# Minibinder variants against the ribonuclease P protein component

Target, the ribonuclease P protein component from Bacillota: MRMVNDMKYKDFETLRSNQEFKKVYNNKKSFANKNLIMYISENGTDTKRLGVSVSKKVGNSIVRHRLARLIREAFRLSTDCIPDGYDYVVVARASLKDKGFFETKESMIHLLKLHKLYKQD

Starting minibinder: QEEEIRRFQRYFSLANALAKRGEDRLAERVLRYFVRRHPEWLDVFEFFVAHVILGGGEPDEVQ

Here is the predicted structure of the unmutated complex.
Amino acid sequence: MRMVNDMKYKDFETLRSNQEFKKVYNNKKSFANKNLIMYISENGTDTKRLGVSVSKKVGNSIVRHRLARLIREAFRLSTDCIPDGYDYVVVARASLKDKGFFETKESMIHLLKLHKLYKQD
Amino acid sequence: QEEEIRRFQRYFSLANALAKRGEDRLAERVLRYFVRRHPEWLDVFEFFVAHVILGGGEPDEVQ
């Protein structure tokens, strides 16, 4: 129904295949901080895409899905500040396991600033 | 801890730049040098070797 007129638009797509992830890694542009690693690659389009990676070493499937959700939400809520035209792969580090949304968002913004991609409009 | 993160970024950026130029062995050695002294970054180094240098790391199941 259209009762959700205030819904956020989904401004990004999801990377799903191994090849899409490998293409981003193969561009070899990344920064890492305490909680996250971020790889980027230009994608030649008007869109932005997010891939999330959480290693089995970080935790069980409940933990990994929680962390993936935190990363996706931080990206979604910051999407107006994240440029189109790039693919982003965000990798959770073990220290994120006991963190919440605020720490995830701050870690993501820090890496976007290191990549010189964070917009403050 | 913030100074250590900045120092890590210098090594990590150099390793990525070397790998982009095809200097894979040197890229690995540069990052390994730092990580031996700062083992808290071992997971980032292992990720780099598996997915950036070798390109054969297993796909992650969380999308």

All structures and changes in binding described here are computational predictions, and none has been checked by experiment.

## F47H

F47H raises predicted affinity over the starting design, which serves as the first template. In the binder's third helix, Phe47 lies against target Tyr25, Ile37, Tyr39 and Val91. His47 keeps these contacts and adds a hydrogen bond to Tyr39, so the gain plausibly comes from a ring that both fills the site and offers a polar partner. This design becomes the template.

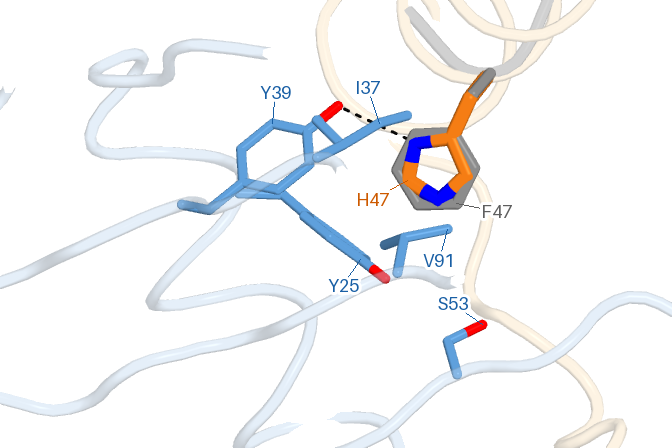
F47H with target Tyr25, Ile37, Tyr39 and Val91, showing the old side chain in gray, the new one in orange and target residues in blue. In every panel, a dashed line is a polar contact in that particular model; the text counts only contacts that most of the models share.

## W41Y

The calculation strongly disfavors W41Y. Trp41, in a binder loop, rests against target Ala32, Asn33 and Arg93, whereas Tyr41 only grazes Arg93. Binder Phe8 gains contact with target Ala32, but this apparently cannot replace the broad indole surface. The template keeps Trp41.

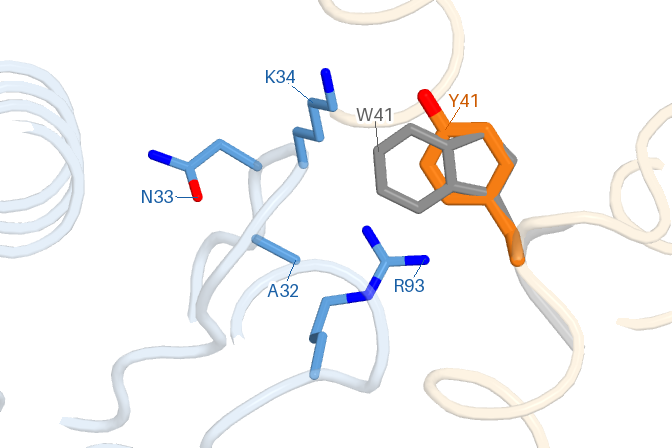
W41Y beside target Ala32, Asn33, Lys34 and Arg93.

## W41S

With W41S, predicted affinity is much lower. The small serine gives up tryptophan's contacts with target Ala32 and Asn33 and scarcely reaches Arg93, probably leaving this patch poorly covered. Elsewhere, binder Phe8 meets target Ala32, and the backbone of binder Gln63 loses a hydrogen bond to target Arg72. The mutation is dropped.

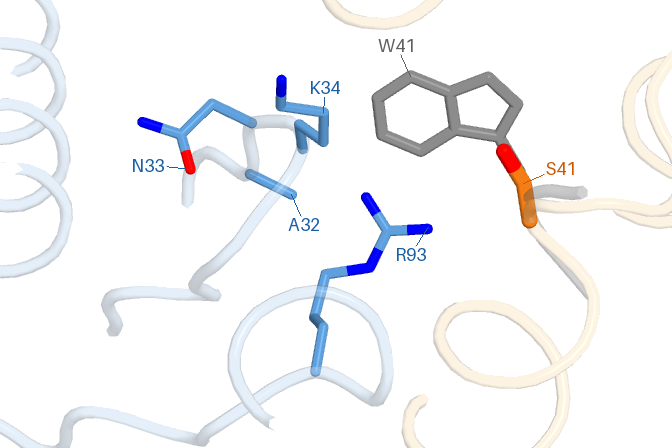
W41S with target Ala32, Asn33, Lys34 and Arg93.

## V44A

V44A is expected to reduce affinity. Val44, in the binder's third helix, fits against target Ala32, Ile37 and Arg93, while alanine only brushes the last two, suggesting an underfilled site. Binder Phe8 and Asp43 gain contacts, including a hydrogen bond from Asp43 to the target Ala94 backbone, while binder Gln9 and Lys20 lose some. Val44 stays.

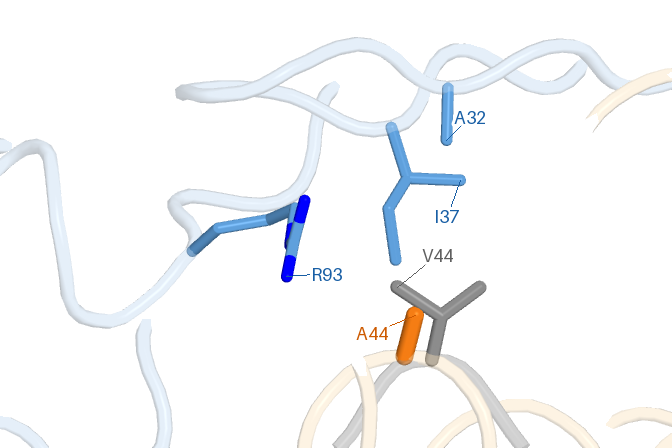
V44A among target Ala32, Ile37 and Arg93.

## V62E

V62E leaves predicted affinity about the same. In the binder's C-terminal loop, Val62 contacts target Arg64, His65 and Ala68. Glu62 instead lies against target Val54 and Arg64 and forms a salt bridge with the arginine, which may roughly offset the lost packing. The template is unchanged.

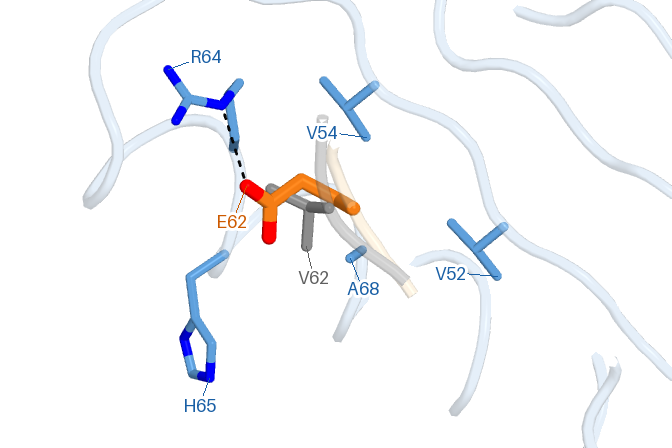
V62E near target Val54, Arg64, His65 and Ala68.

## E61I

E61I is favored by the calculation. Glu61, in the binder's C-terminal loop, only skims target Val54, Ser55 and Lys56, whereas Ile61 settles against target Phe21. The backbones of binder Pro59 and Asp60 gain hydrogen bonds to target Ser53, and Asp60 also pairs its backbone with that of target Val54.

A hydrophobic anchor may thus seat the loop along the target, outweighing the loss of binder Phe12's contact with target Ala32 and binder Glu46's salt bridge to target Lys57. E61I joins F47H in the template.

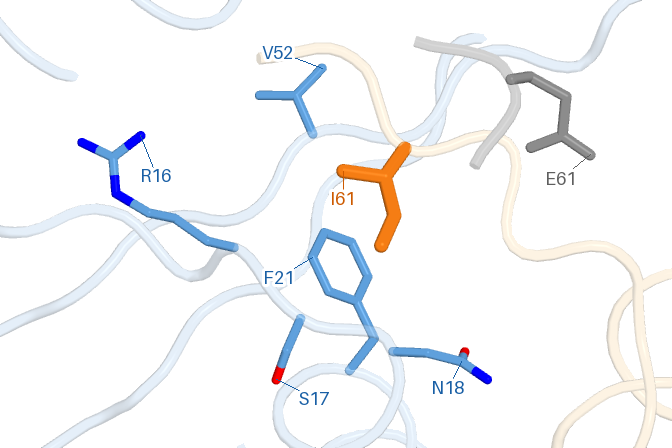
E61I, with the old binder laid onto the new pose, near target Arg16, Ser17, Asn18, Phe21 and Val52.

## V62Y

Predicted affinity is lower with V62Y. Tyrosine retains the backbone pairing with target Val52 and the contacts with Arg64, His65 and Ala68, but loses Val54. Binder Pro59 also loses its hydrogen bond to target Ser53, although binder Glu46 regains its salt bridge. The bulky ring may disturb the seating of the loop, and Val62 is retained.

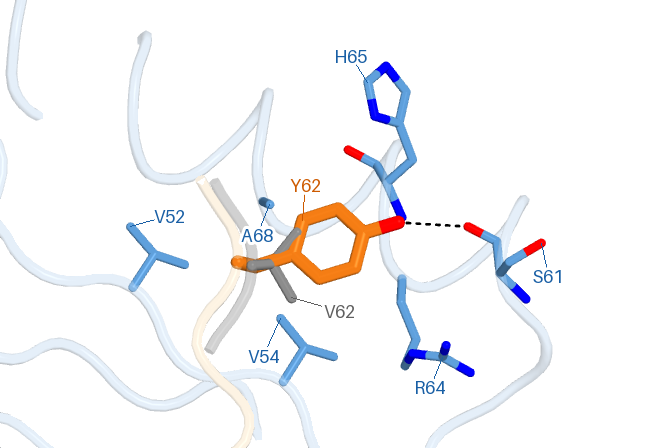
V62Y with target Val52, Val54, Arg64, His65 and Ala68.

## W41T

W41T is expected to reduce affinity sharply. Threonine makes only marginal contact with target Arg93 and loses Ala32 and Asn33, so a short branched side chain seems no substitute for the indole. Added contacts from binder Phe8, Glu46 and Asp60 do not make up the difference. The template keeps tryptophan.

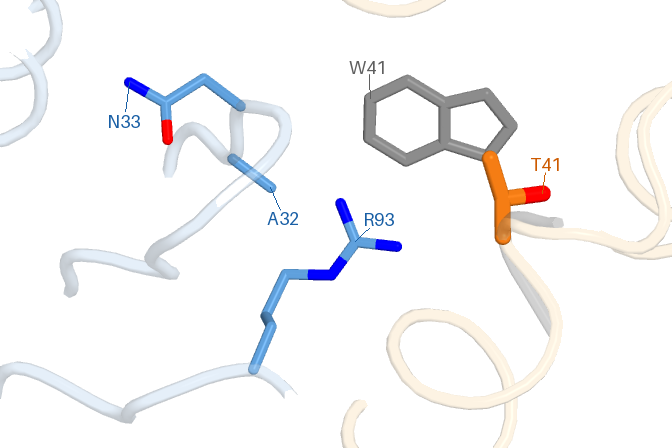
W41T beside target Ala32, Asn33 and Arg93.

## F8M

F8M is disfavored by the calculation. Phe8, in the binder's first helix, lightly touches target Ala32, and Met8 has no persistent target contact. Binder Asn16 gains a hydrogen bond to the target Ser30 backbone. These small changes do not readily explain the result. Phe8 stays.

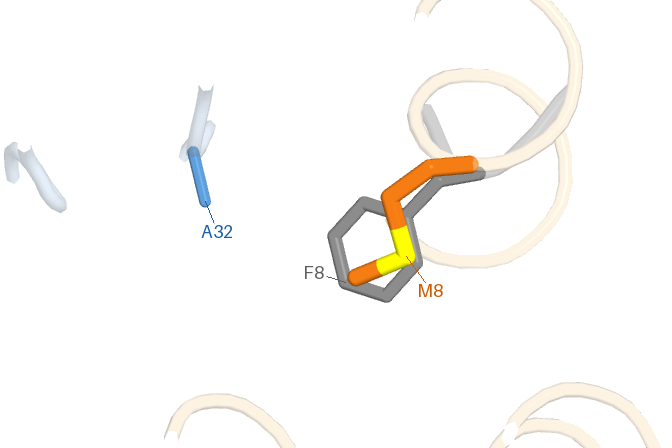
F8M near target Ala32.

## Q9I

The calculation shows no clear preference between Q9I and the template. Gln9, in the binder's first helix, contacts target Phe31 and Leu114 and hydrogen-bonds to the Ala32 backbone. Isoleucine keeps the packing without the bond, while binder Phe12 regains contact with target Ala32. Nonpolar contact may balance the polar loss. The mutation is not adopted.

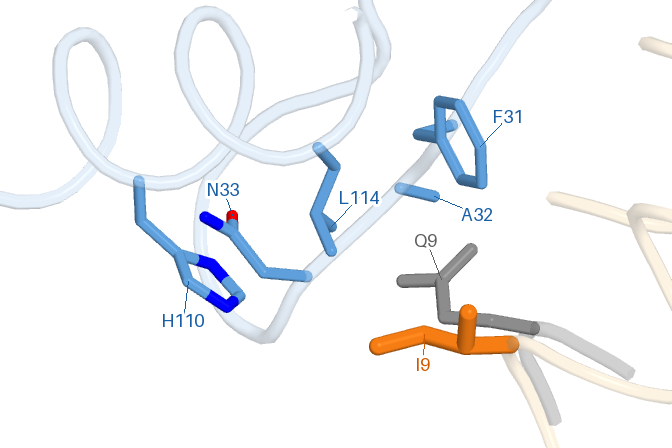
Q9I with target Phe31, Ala32 and Leu114.

## E46K

E46K has little effect on predicted affinity. In this template, Glu46 of the binder's third helix hardly engages target Lys57. Lys46 puts a like charge nearby, which these flexible side chains can presumably accommodate. The template retains Glu46.

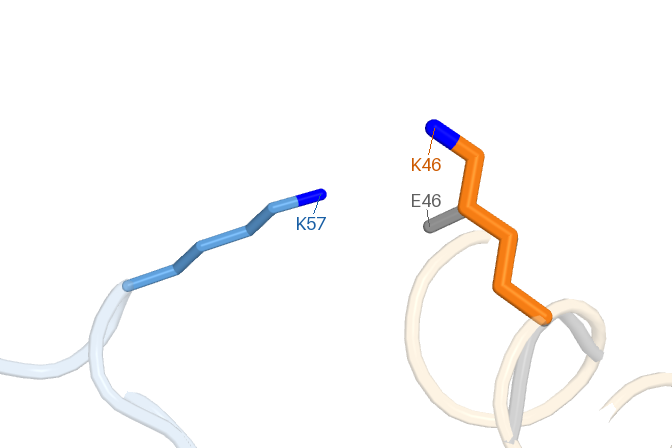
E46K beside target Lys57.

## K20R

Predicted affinity is essentially unchanged by K20R. Lys20, in the binder's first helix, hydrogen-bonds to the side chain and backbone of target Asn27 and lies against Lys28. Arginine instead bonds to the target Lys28 backbone and contacts Lys28 and Lys29, while binder Ala19 loses its contact with Lys28. The exchange appears even, and Lys20 stays.

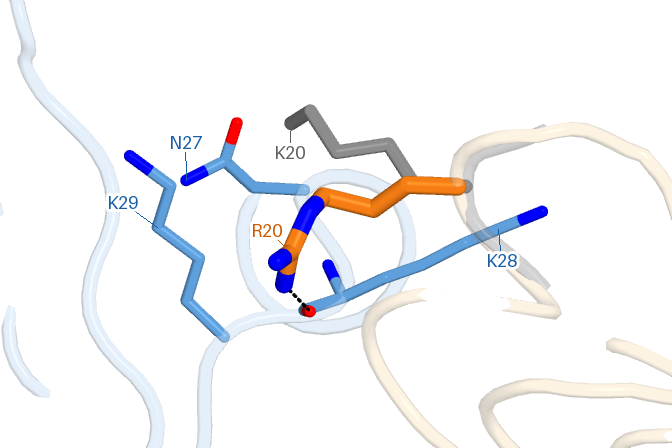
K20R with target Asn27, Lys28 and Lys29.

## W41D

W41D is strongly disfavored by the calculation. Aspartate forms a salt bridge with target Arg93 but gives up tryptophan's packing against Ala32, Asn33 and Arg93. Binder Phe8 and Glu46 gain contacts, and binder Asp60 loses packing against target Val54. Surface coverage seems to matter more here than complementary charge. Trp41 is retained.

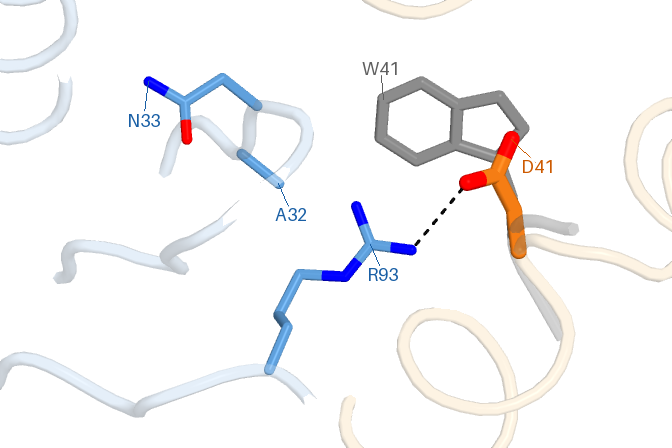
W41D near target Ala32, Asn33 and Arg93.

## Q9N

Q9N is expected to enhance affinity. The shorter amide keeps the contact with target Phe31 and the hydrogen bond to the Ala32 backbone, but no longer reaches Leu114. Binder Phe12 regains contact with target Ala32, as it does with Q9I. Asparagine may benefit from allowing that packing and the hydrogen bond together. Q9N enters the template alongside F47H and E61I.

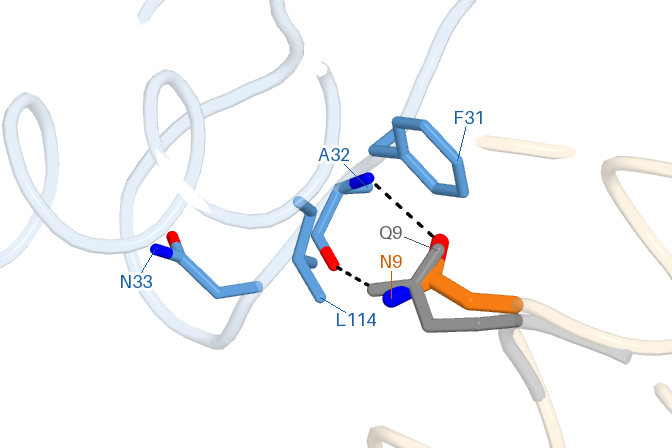
Q9N with target Phe31, Ala32, Asn33 and Leu114.

## K20S

K20S is neither favored nor disfavored by the calculation. Serine loses lysine's hydrogen bonds to target Asn27 and only grazes Asn27 and Lys28. Those bonds may contribute little, as is common when water competes for polar groups. The template is unchanged.

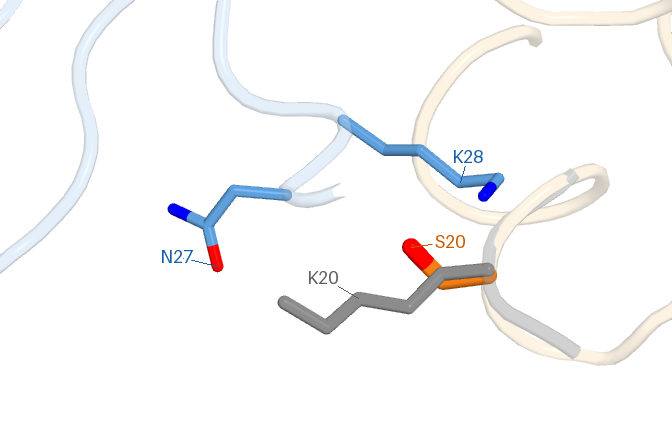
K20S beside target Asn27 and Lys28.

## Q63W

With Q63W, predicted affinity stays about level. The binder's terminal Gln63 lies against target Arg16 and hydrogen-bonds to its side chain and backbone. Trp63 trades these contacts for a bond from its own backbone to target Arg72, and the indole appears to find no partner. Gln63 is kept.

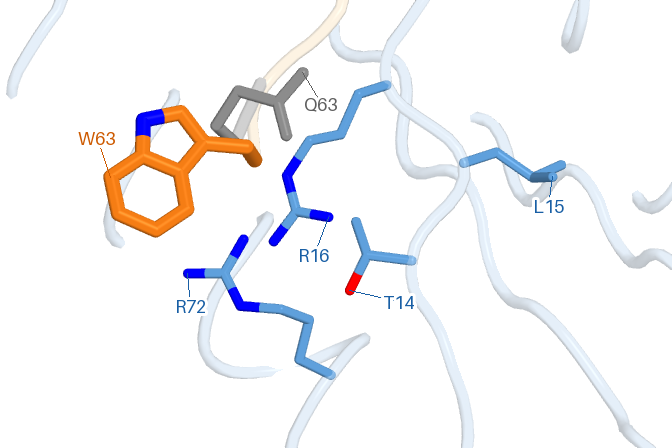
Q63W with target Thr14, Leu15, Arg16 and Arg72.

## N9Y

Predicted affinity is far lower with N9Y. Tyrosine still contacts target Phe31 but loses the hydrogen bond to the Ala32 backbone. Binder Ile5 also parts from target Asn33, and binder Phe12 from target Ala32 and Ile37. Since isoleucine is tolerated without that bond, the likelier cause is a bulky ring displacing the first helix. Asn9 stays.

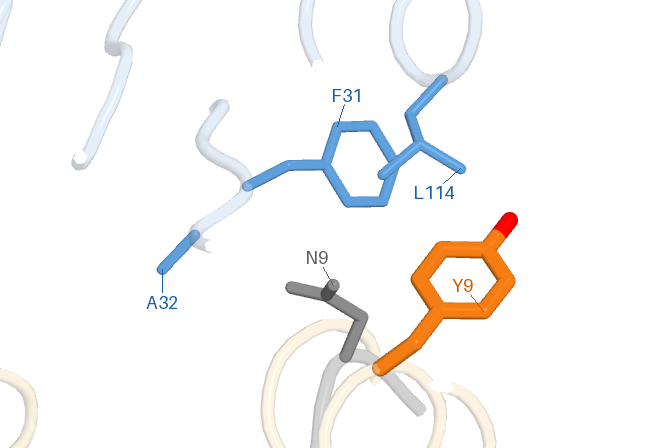
N9Y near target Phe31, Ala32 and Leu114.

## V44R

The calculation heavily disfavors V44R. It yields no reliable bound structure, so the new contacts cannot be described. A long, charged side chain probably fits poorly where valine meets target Ala32, Ile37 and Arg93, and it may also repel Arg93. The template keeps Val44.

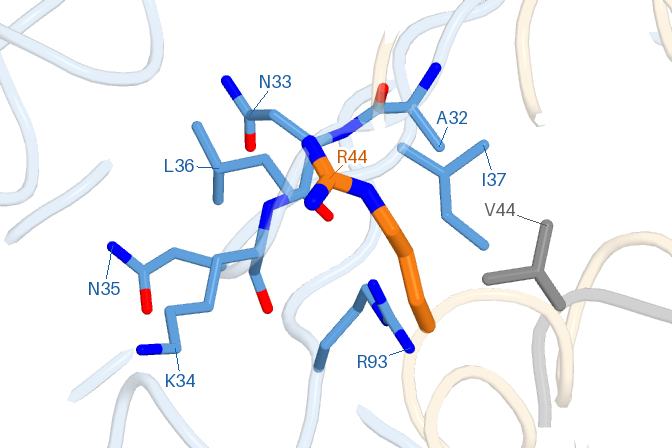
V44R, laid onto the earlier design's pose, with target Ala32, Asn33, Ile37 and Arg93.

## Final design: Q9N, F47H and E61I

The best design combines Q9N, F47H and E61I. Its interface is modelled with confidence, and its predicted affinity is much higher than that of the starting design.

Final sequence: QEEEIRRFNRYFSLANALAKRGEDRLAERVLRYFVRRHPEWLDVFEHFVAHVILGGGEPDIVQ

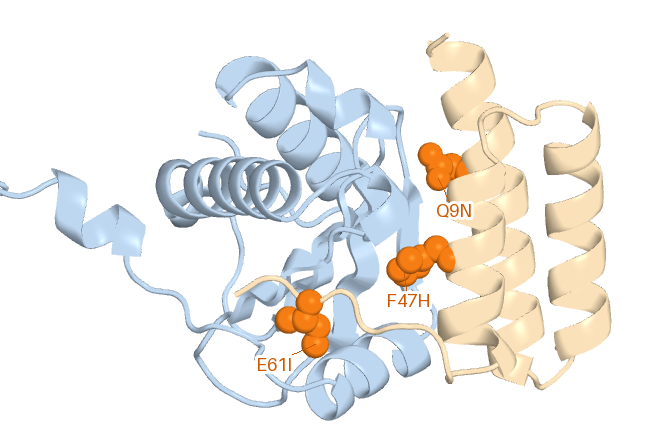
The whole final complex, with the target in pale blue, the binder in pale orange and side chains that differ from the start as orange spheres.

## What the predictions favor

The predictions favor close packing around target Ala32, Asn33, Ile37 and Arg93, supplied by a broad tryptophan at binder position 41 and a compact valine at 44. Binder Phe12 adjoins this patch, though its role is untested. Hydrogen bonds appear most useful when they accompany packing, as with histidine at binder position 47 facing target Tyr39, and a short amide at position 9 facing the target Ala32 backbone. In the binder's C-terminal loop, the calculation prefers hydrophobic isoleucine at 61 against target Phe21, with the neighboring backbone bonded along target Val52 to Val54.

Binder positions 20, 46 and 63 tolerate the mutations tried, and position 62 accepts glutamate in the template that precedes E61I. The predictions argue against smaller side chains at 41, even one that forms a salt bridge, and against alanine or arginine at 44, tyrosine at 9 or 62, and methionine at 8.